# Mutating a minibinder against a putative glutathione-dependent formaldehyde-activating enzyme

The target was a putative glutathione-dependent formaldehyde-activating enzyme from Alphaproteobacteria.

Target sequence: MTKLTGQCLCGEISFDADGDVPVMANCHCTACRQSTGSAFATLMFMKQTDVNVTGTPKTYQHSSDTGNTMTKSFCGTCGTPMFTQNSAREGMLGLRAGLINEHQEFTPKVNVYTSSKMQATVLDDALPAFEKMPG

Starting binder sequence: QSKKELMFIFVKLFFIGNMKQNKNHEELKKLGEEAYEVWQRIEKGRDEKDVKRLLEIEKRMMELAQ

Here is the predicted structure of the unmutated complex.
């Protein structure tokens, strides 16, 4: 069991979570790069029921490369991207790892969607890598 | 199997076990949860019994996920 806290840049949306984080992943897909404006997104996967959100994020939905509906949650005031959900993995929440206050306790386990990685990004060779998503 | 190879297997099984659109999704979910428990033990101290169990779970989950 792991306790996490975090908030968006302006503080209007916050979360606290208590539960397992079985996988922390670096995702290099185009949508993650676009939605963050960053070389990749680092996501912590948790059961949605383990996460308590205060405040009301705005959402944007789009299709994944496999046709599932992806929901991106963000702060409507400051623009901070916060959560990701996949319709094929109901009840699972992807938390943007850059928001957690307890960041020193976690390391990524995997790189996914390396087929769309920015050329300049260097991967940690100790981690497994998938060209797309496993499963 | 190296630690990297076992981590690759666990990550694959985690994502397979969380796909609700498979006809065997309840059994896949249970096996994925067991894979996580087994992986946590491997991370704390490699035991060949746990490695064998993770590989057995992989075989079963790959059969069910077809």
């Amino acid at each position: 069991m792991t306790k996490l806290t975090g908030q968006c840049l302006c503080g209007e949306i916050s979360f606290d979570a208590d539960g397992d984080v079985p996988v922390m992943a670096n995702c290099h897909c185009t949508a993650c790069r676009q939605s963050t404006g960053s070389a990749f997104a680092t996501l912590m996967f948790m059961k949605q029921t383990d996460v308590n959100v205060t405040g009301t994020p705005k959402t944007y939905q789009h299709s994944s490369d496999t046709g599932n509906t992806m929901t991106k949650s963000f702060c409507g005031t400051c623009g901070t991207p916060m959560f990701t959900q996949n319709s094929a993995r109901e009840g699972m929440l992807g938390l943007r790892a850059g928001l957690i206050n307890e960041h020193q306790e976690f390391t990524p386990k995997v790189n996914v969607y390396t087929s769309s990685k920015m050329q300049a990004t260097v991967l940690d060779d100790a981690l497994p890598a998938f060209e797309k998503m496993p499963g | 199997q190296s630690k990297k190879e076992l981590m690759f297997i666990f990550v694959k099984l985690f994502f397979i076990g969380n796909m609700k659109q498979n006809k065997n999704h309840e059994e896949l979910k249970k096996l994925g949860e067991e894979a996580y428990e087994v992986w946590q033990r491997i991370e704390k101290g490699r035991d060949e019994k746990d490695v064998k169990r993770l590989l057995e779970i992989e075989k079963r989950m790959m059969e069910l996920a077809q």

All structures and binding outcomes here were predicted by a model, and none was measured.

## 1. F10M, F14M and K20H

The variant carrying F10M, F14M and K20H scored far below the starting design, which remained the parent sequence. Binder F10 and F14, on helix 1, had both rested against target P22 and V23, while loop residue K20 had formed a salt bridge with target E90. Losing the aromatic rings and the positive charge may have been costly, but the variant could not be placed reliably on the target, so its contacts were unknown.

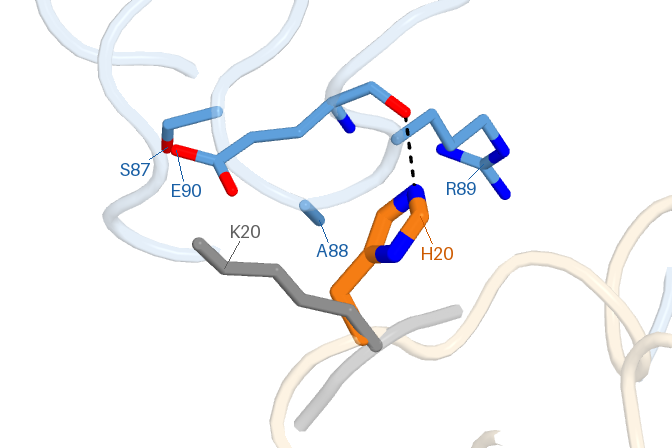
K20H beside target S87, A88, R89 and E90, with the old side chain in gray, the new one in orange and target residues in blue. Here and below, any dashes link polar atoms that lie close in one sampled model; the description keeps to bonds found in a majority of the models.

## 2. F8L, K12H and F14V

Together, F8L, K12H and F14V were predicted to be very harmful and were dropped. In the parent sequence, F8 had met target P128 and F130, K12 had met target P134, and F14 had covered target P22, V23, F45 and M92. Valine may have been too short for that hydrophobic patch, although the binding mode was again too uncertain to tell.

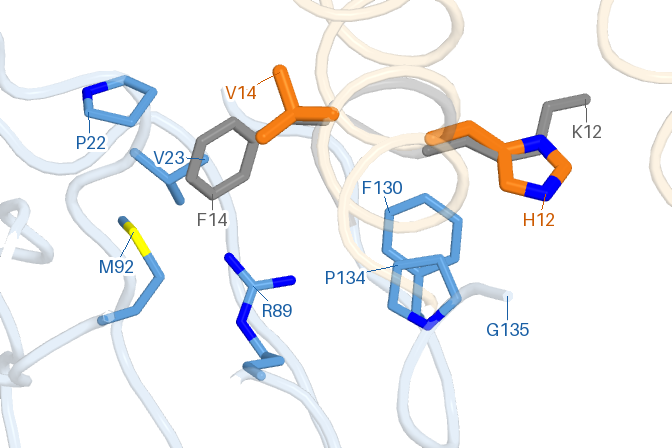
F14V and K12H, with target residues including P22, V23, M92 and P134.

## 3. Q21M and N22Y

The loop mutations Q21M and N22Y outperformed the parent sequence in silico, and both were carried forward. Binder Q21 had only grazed target N68 and A88, whereas methionine settled against A88. Y22 brushed target G135, and binder K20 shifted its packing from target E90 to A88. A closer fit around A88 may have helped, but neither mutation was tested alone.

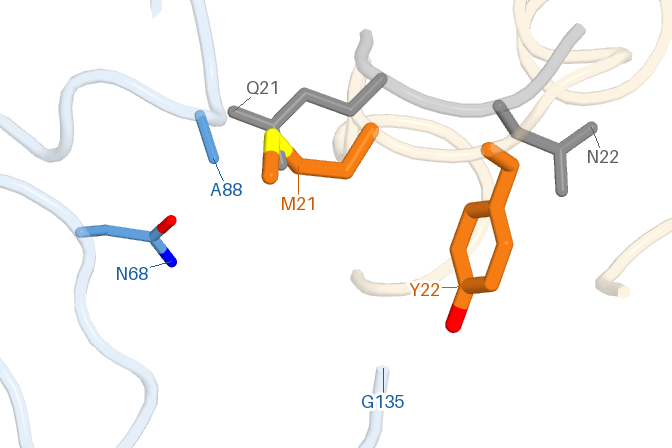
Q21M and N22Y near target N68, A88 and G135.

## 4. F8A and M19Q

With F8A and M19Q, the variant was expected to be a stronger binder and became the parent sequence. A8 still touched target P128 but no longer reached F130, which binder V11 and K12 also lost. Q19 only skimmed target A88 and R89, where methionine had packed, while binder F15 gained target G135. These changes, mostly losses, did not explain the improvement.

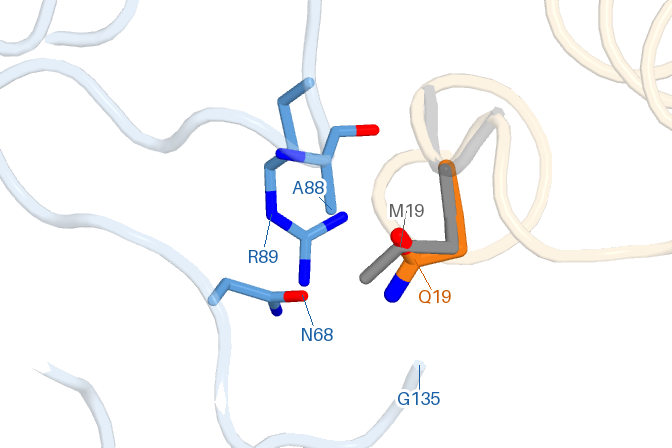
M19Q alongside target N68, A88, R89 and G135.

## 5. V11L and I16M

V11L with I16M was expected to reduce affinity sharply, so neither was kept. Binder V11 had touched target V110, and leucine also reached target V23 and P128, while M16 lay against target G135. However, binder F10 lost target P22 and V23, and binder K4 lost target L127. The longer leucine may have made its new contacts by displacing more useful ones.

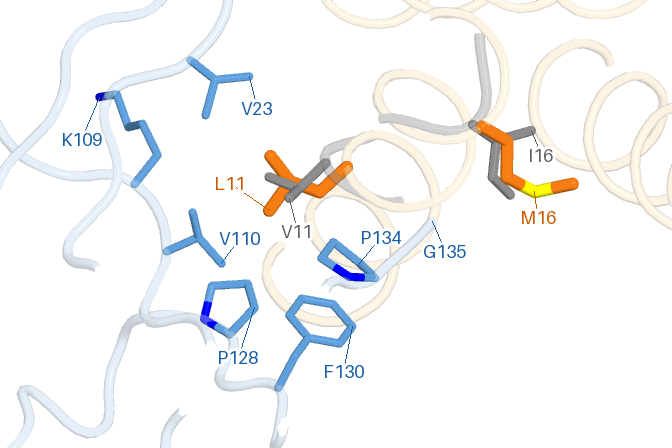
V11L and I16M, with target residues including V23, V110, P128 and G135.

## 6. M7Y and A8I

Pairing M7Y with A8I gave a variant that greatly underperformed in silico and was set aside. Y7 kept target K109 and hydrogen-bonded to the backbone of target P22, but gave up methionine's contact with target P128. I8 touched only P128, as alanine had, and binder K4 lost target A126 and L127. The added bulk may have pushed the start of helix 1 out of position.

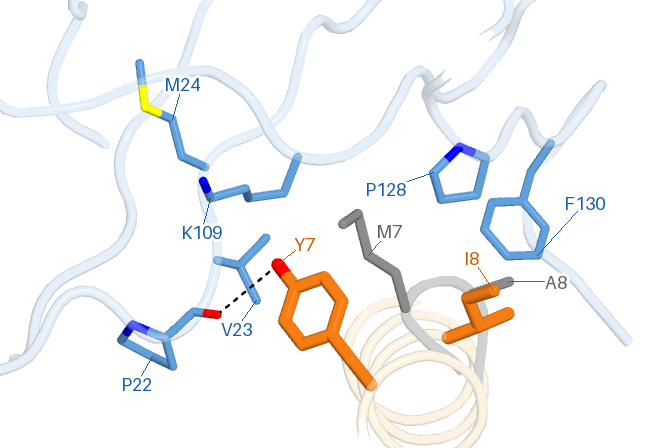
M7Y and A8I facing target P22, K109, P128 and their neighbours.

## 7. F10Y, Q19N and M21Q

The combination of F10Y, Q19N and M21Q scored above the parent sequence and replaced it. Y10 lost target K109 but kept a ring against target P22 and V23, adding a hydrogen bond to the P22 backbone. Binder position 21 returned to glutamine, which now hydrogen-bonded to target N68 and the T66 backbone while still touching A88. N19 stayed as peripheral as Q19. The new hydrogen bonds may have contributed, though no mutation was isolated.

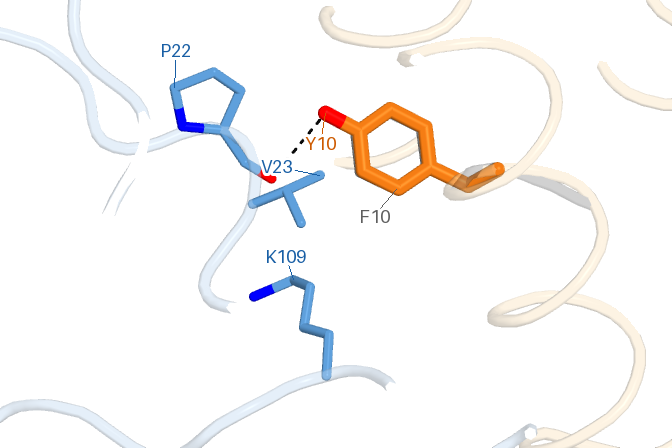
F10Y next to target P22, V23 and K109.

## 8. K20P and Q40E

K20P and Q40E were jointly predicted to be harmful, leaving the parent sequence unchanged. P20 still touched target A88 but lost lysine's backbone hydrogen bond to it and the salt bridge with target E90. Proline has neither a backbone NH nor a charge, which plausibly accounted for both losses. E40 lost a faint contact with target D20. Elsewhere, binder N18 lost its hydrogen bond with target R89, and binder E43 its salt bridge with target K109.

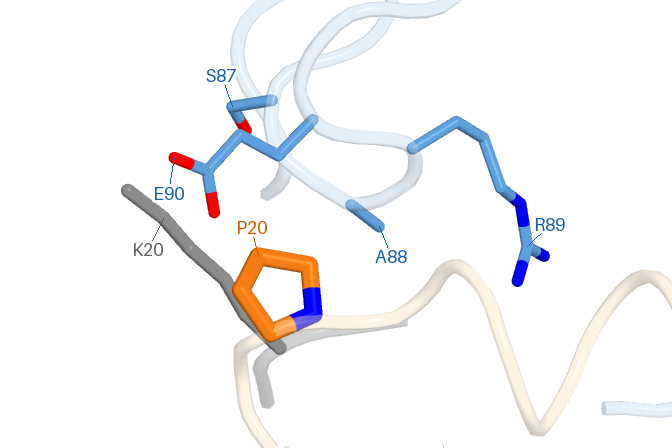
K20P beside the target loop from S87 to E90.

## 9. M7Q and A8D

Introducing M7Q and A8D produced what was expected to be a weaker binder, and it was not retained. Q7 exchanged packing on target K109 for a hydrogen bond to its backbone, and D8 reached target F130 as well as P128. Binder K4 lost target L127, and binder E43 lost its salt bridge. Placing a charged aspartate against nonpolar rings may have cost more in lost hydration than the contact repaid.

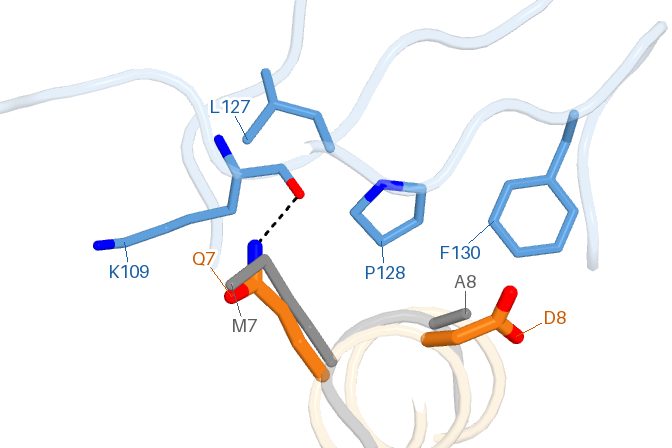
M7Q and A8D with target K109, L127, P128 and F130.

## 10. I16L and Q21I

I16L and Q21I were predicted to be harmless as a pair but offered no gain, so the parent sequence stood. L16 rested on target G135, which isoleucine had only grazed. I21 lost glutamine's contacts with target T66, N68 and A88. Either the Q21 hydrogen bonds were worth little, or the leucine made up for them.

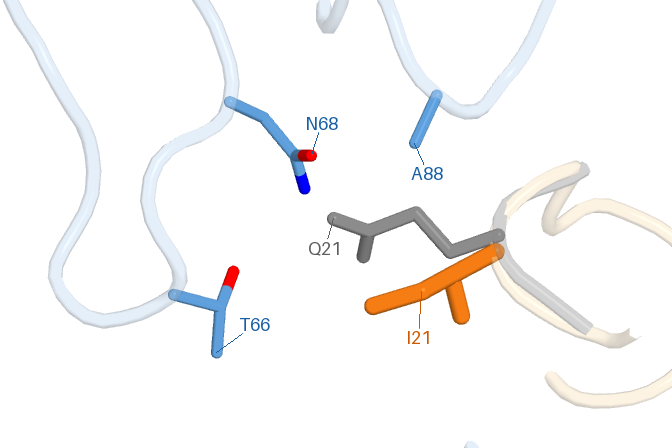
Q21I near target T66, N68 and A88.

## 11. A8I and Y10T

The A8I and Y10T variant scored below the parent sequence and was discarded. Threonine made no lasting contact where tyrosine had packed against target P22 and V23 and bonded to the P22 backbone, probably because its hydroxyl sat on too short a side chain. I8 gained no partner beyond target P128, while binder K4 stopped packing against target A126, L127 and P128.

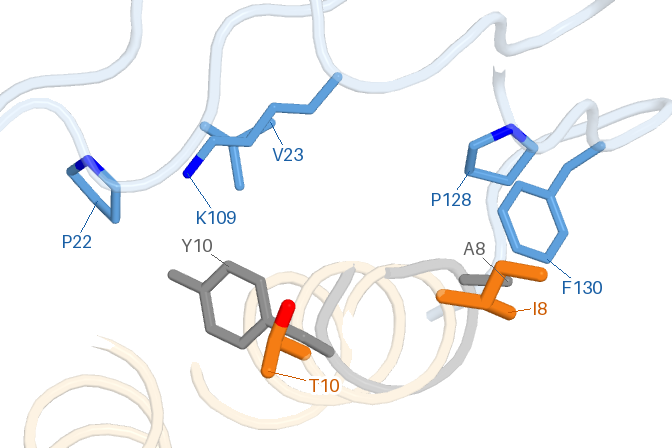
A8I and Y10T with target P22, V23, K109, P128 and F130.

## 12. Y10V and F15Y

Y10V plus F15Y was expected to reduce affinity and was not carried forward. Like threonine, valine lost all of Y10's contacts, suggesting that a small hydrophobic group could not replace the ring. Y15 kept most of phenylalanine's partners but no longer packed against target V23 or R89, perhaps because its hydroxyl fitted poorly. Binder E43 also lost its salt bridge.

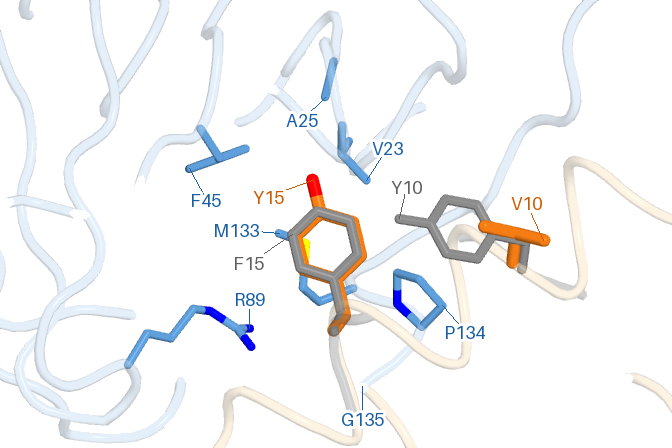
F15Y and Y10V, with target residues including V23, F45, R89 and M133.

## 13. N19Q and Y36K

A variant with N19Q and Y36K underperformed in silico and was left behind. On helix 2, Y36 had lain against target D20 and P22. Lysine kept P22 and formed a salt bridge with D20, which may have been a poor trade for the ring's broad surface. Q19 remained marginal, but nearby binder N18 lost its hydrogen bond with target R89, and binder K20 and Q21 stopped packing against target A88, so the loop may also have mattered.

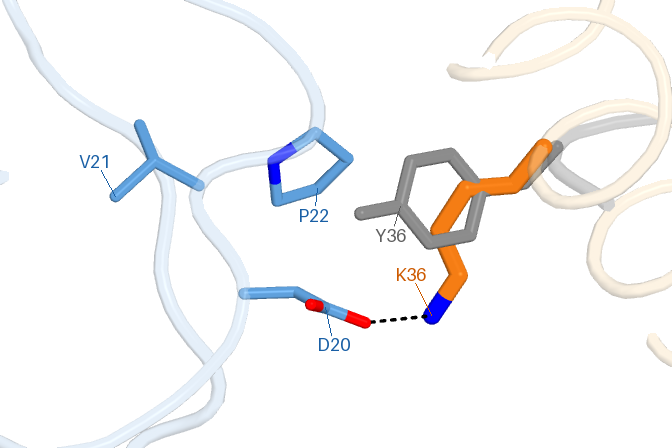
Y36K beside target D20, V21 and P22.

## 14. F15I and N19W

Combined, F15I and N19W scored far below the parent sequence and were dropped. I15 kept target M133 and P134 and the backbone hydrogen bond with target R89, but lost the ring's packing against V23, F45, R89 and G135. W19 lay against target N68, A88 and R89, where asparagine had made little contact. That added surface apparently could not offset a poorly filled site at position 15, although tryptophan may have carried its own cost.

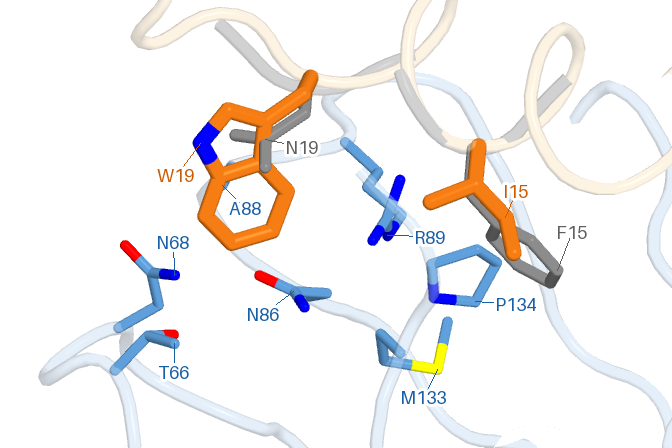
F15I and N19W, with target residues including N68, A88, R89, M133 and P134.

## 15. M7Q, A8W and F15W

The set of M7Q, A8W and F15W was predicted to be harmful and was not adopted. Q7 again bonded to the backbone of target K109, W8 spread over target P128, A129 and F130, and W15 kept all of phenylalanine's partners except target V23. Meanwhile, binder K4 lost target L127 and P128, and binder E43 lost its salt bridge. Accommodating the large rings may have shifted helix 1.

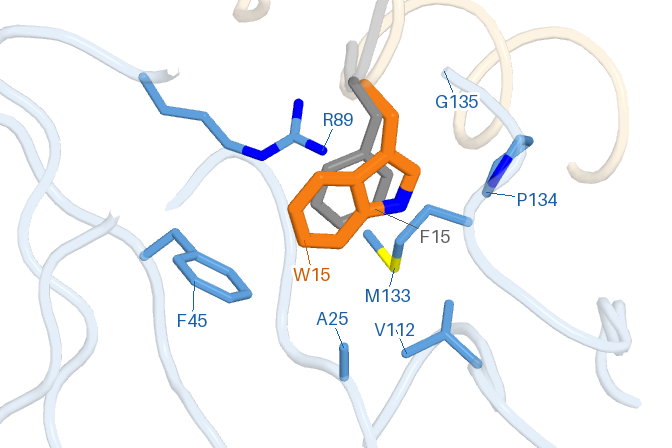
F15W among target F45, R89, M133, P134 and nearby residues.

## 16. F14W and E43Q

F14W with E43Q scored about level with the parent sequence, which was retained. W14 covered the same target residues as phenylalanine: P22, V23, F45 and M92. Neutral Q43 lost the salt bridge with target K109. Unless opposing effects cancelled, position 14 had room for a larger ring and the salt bridge contributed little.

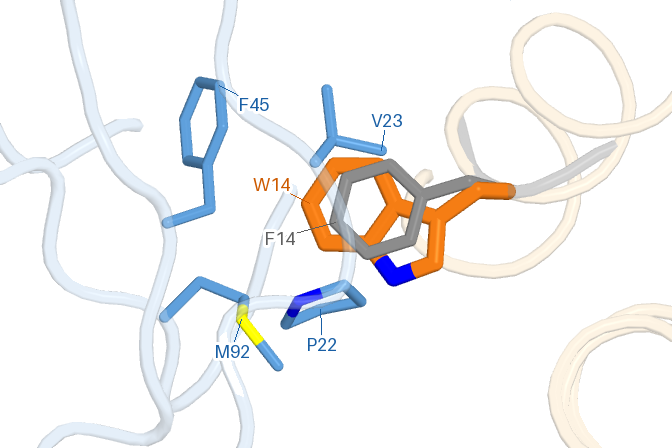
F14W against target P22, V23, F45 and M92.

## 17. A8F, Y10H and K12V

With A8F, Y10H and K12V, the variant was expected to be a weaker binder and was not kept. H10 preserved tyrosine's hydrogen bond and packing with target P22 but lost V23. F8 added target F130, V12 traded target P134 for F130, and binder K4 and M7 both lost target P128. The contacts gained at F130 may have been worth less than those lost at V23 and P128.

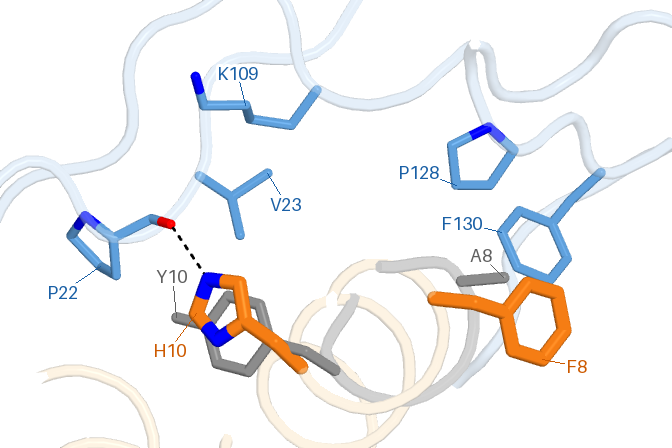
Y10H and A8F with target P22, V23, K109, P128 and F130.

## What the predictions favored

Variant 7 was the best overall and scored far above the starting design, with a confidently modelled interface. It carried F8A, F10Y, M19N and N22Y, with position 21 back at its original glutamine.

Final binder sequence: QSKKELMAIYVKLFFIGNNKQYKNHEELKKLGEEAYEVWQRIEKGRDEKDVKRLLEIEKRMMELAQ

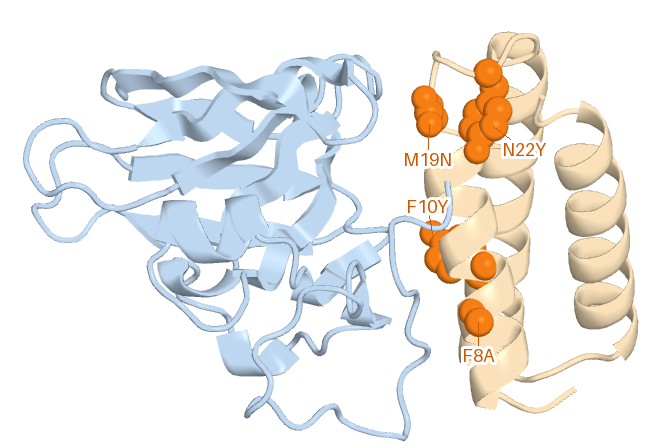
The final complex, with the target in pale blue, the binder in pale orange and side chains that differ from the start as orange spheres.

The predictions favored aromatic residues at binder positions 10, 14 and 15, covering the hydrophobic surface formed by target P22, V23, F45, M92 and M133. Tyrosine suited position 10, where it combined packing with a hydrogen bond to the target backbone. Position 14 accepted phenylalanine or tryptophan, while position 15 fared best with phenylalanine.

Around this core, the favored binder used K4 to pair with target D125 and lie along A126 to P128, supported by methionine at 7, alanine at 8 and a compact valine at 11. In the loop, K20 supplied a backbone hydrogen bond to target A88 and a positive charge for target E90. On helix 2, Y36 lay against target D20 and P22, and W39 against target K109. The polar contacts of binder Q21 and E43 appeared more dispensable.

Because every variant combined mutations, these preferences remained inferences. The predictions argued against removing the rings at binder positions 10, 14, 15 or 36, placing proline at 20, or adding bulk at 7, 8 or 11, where larger side chains repeatedly came with lost contacts elsewhere on helix 1.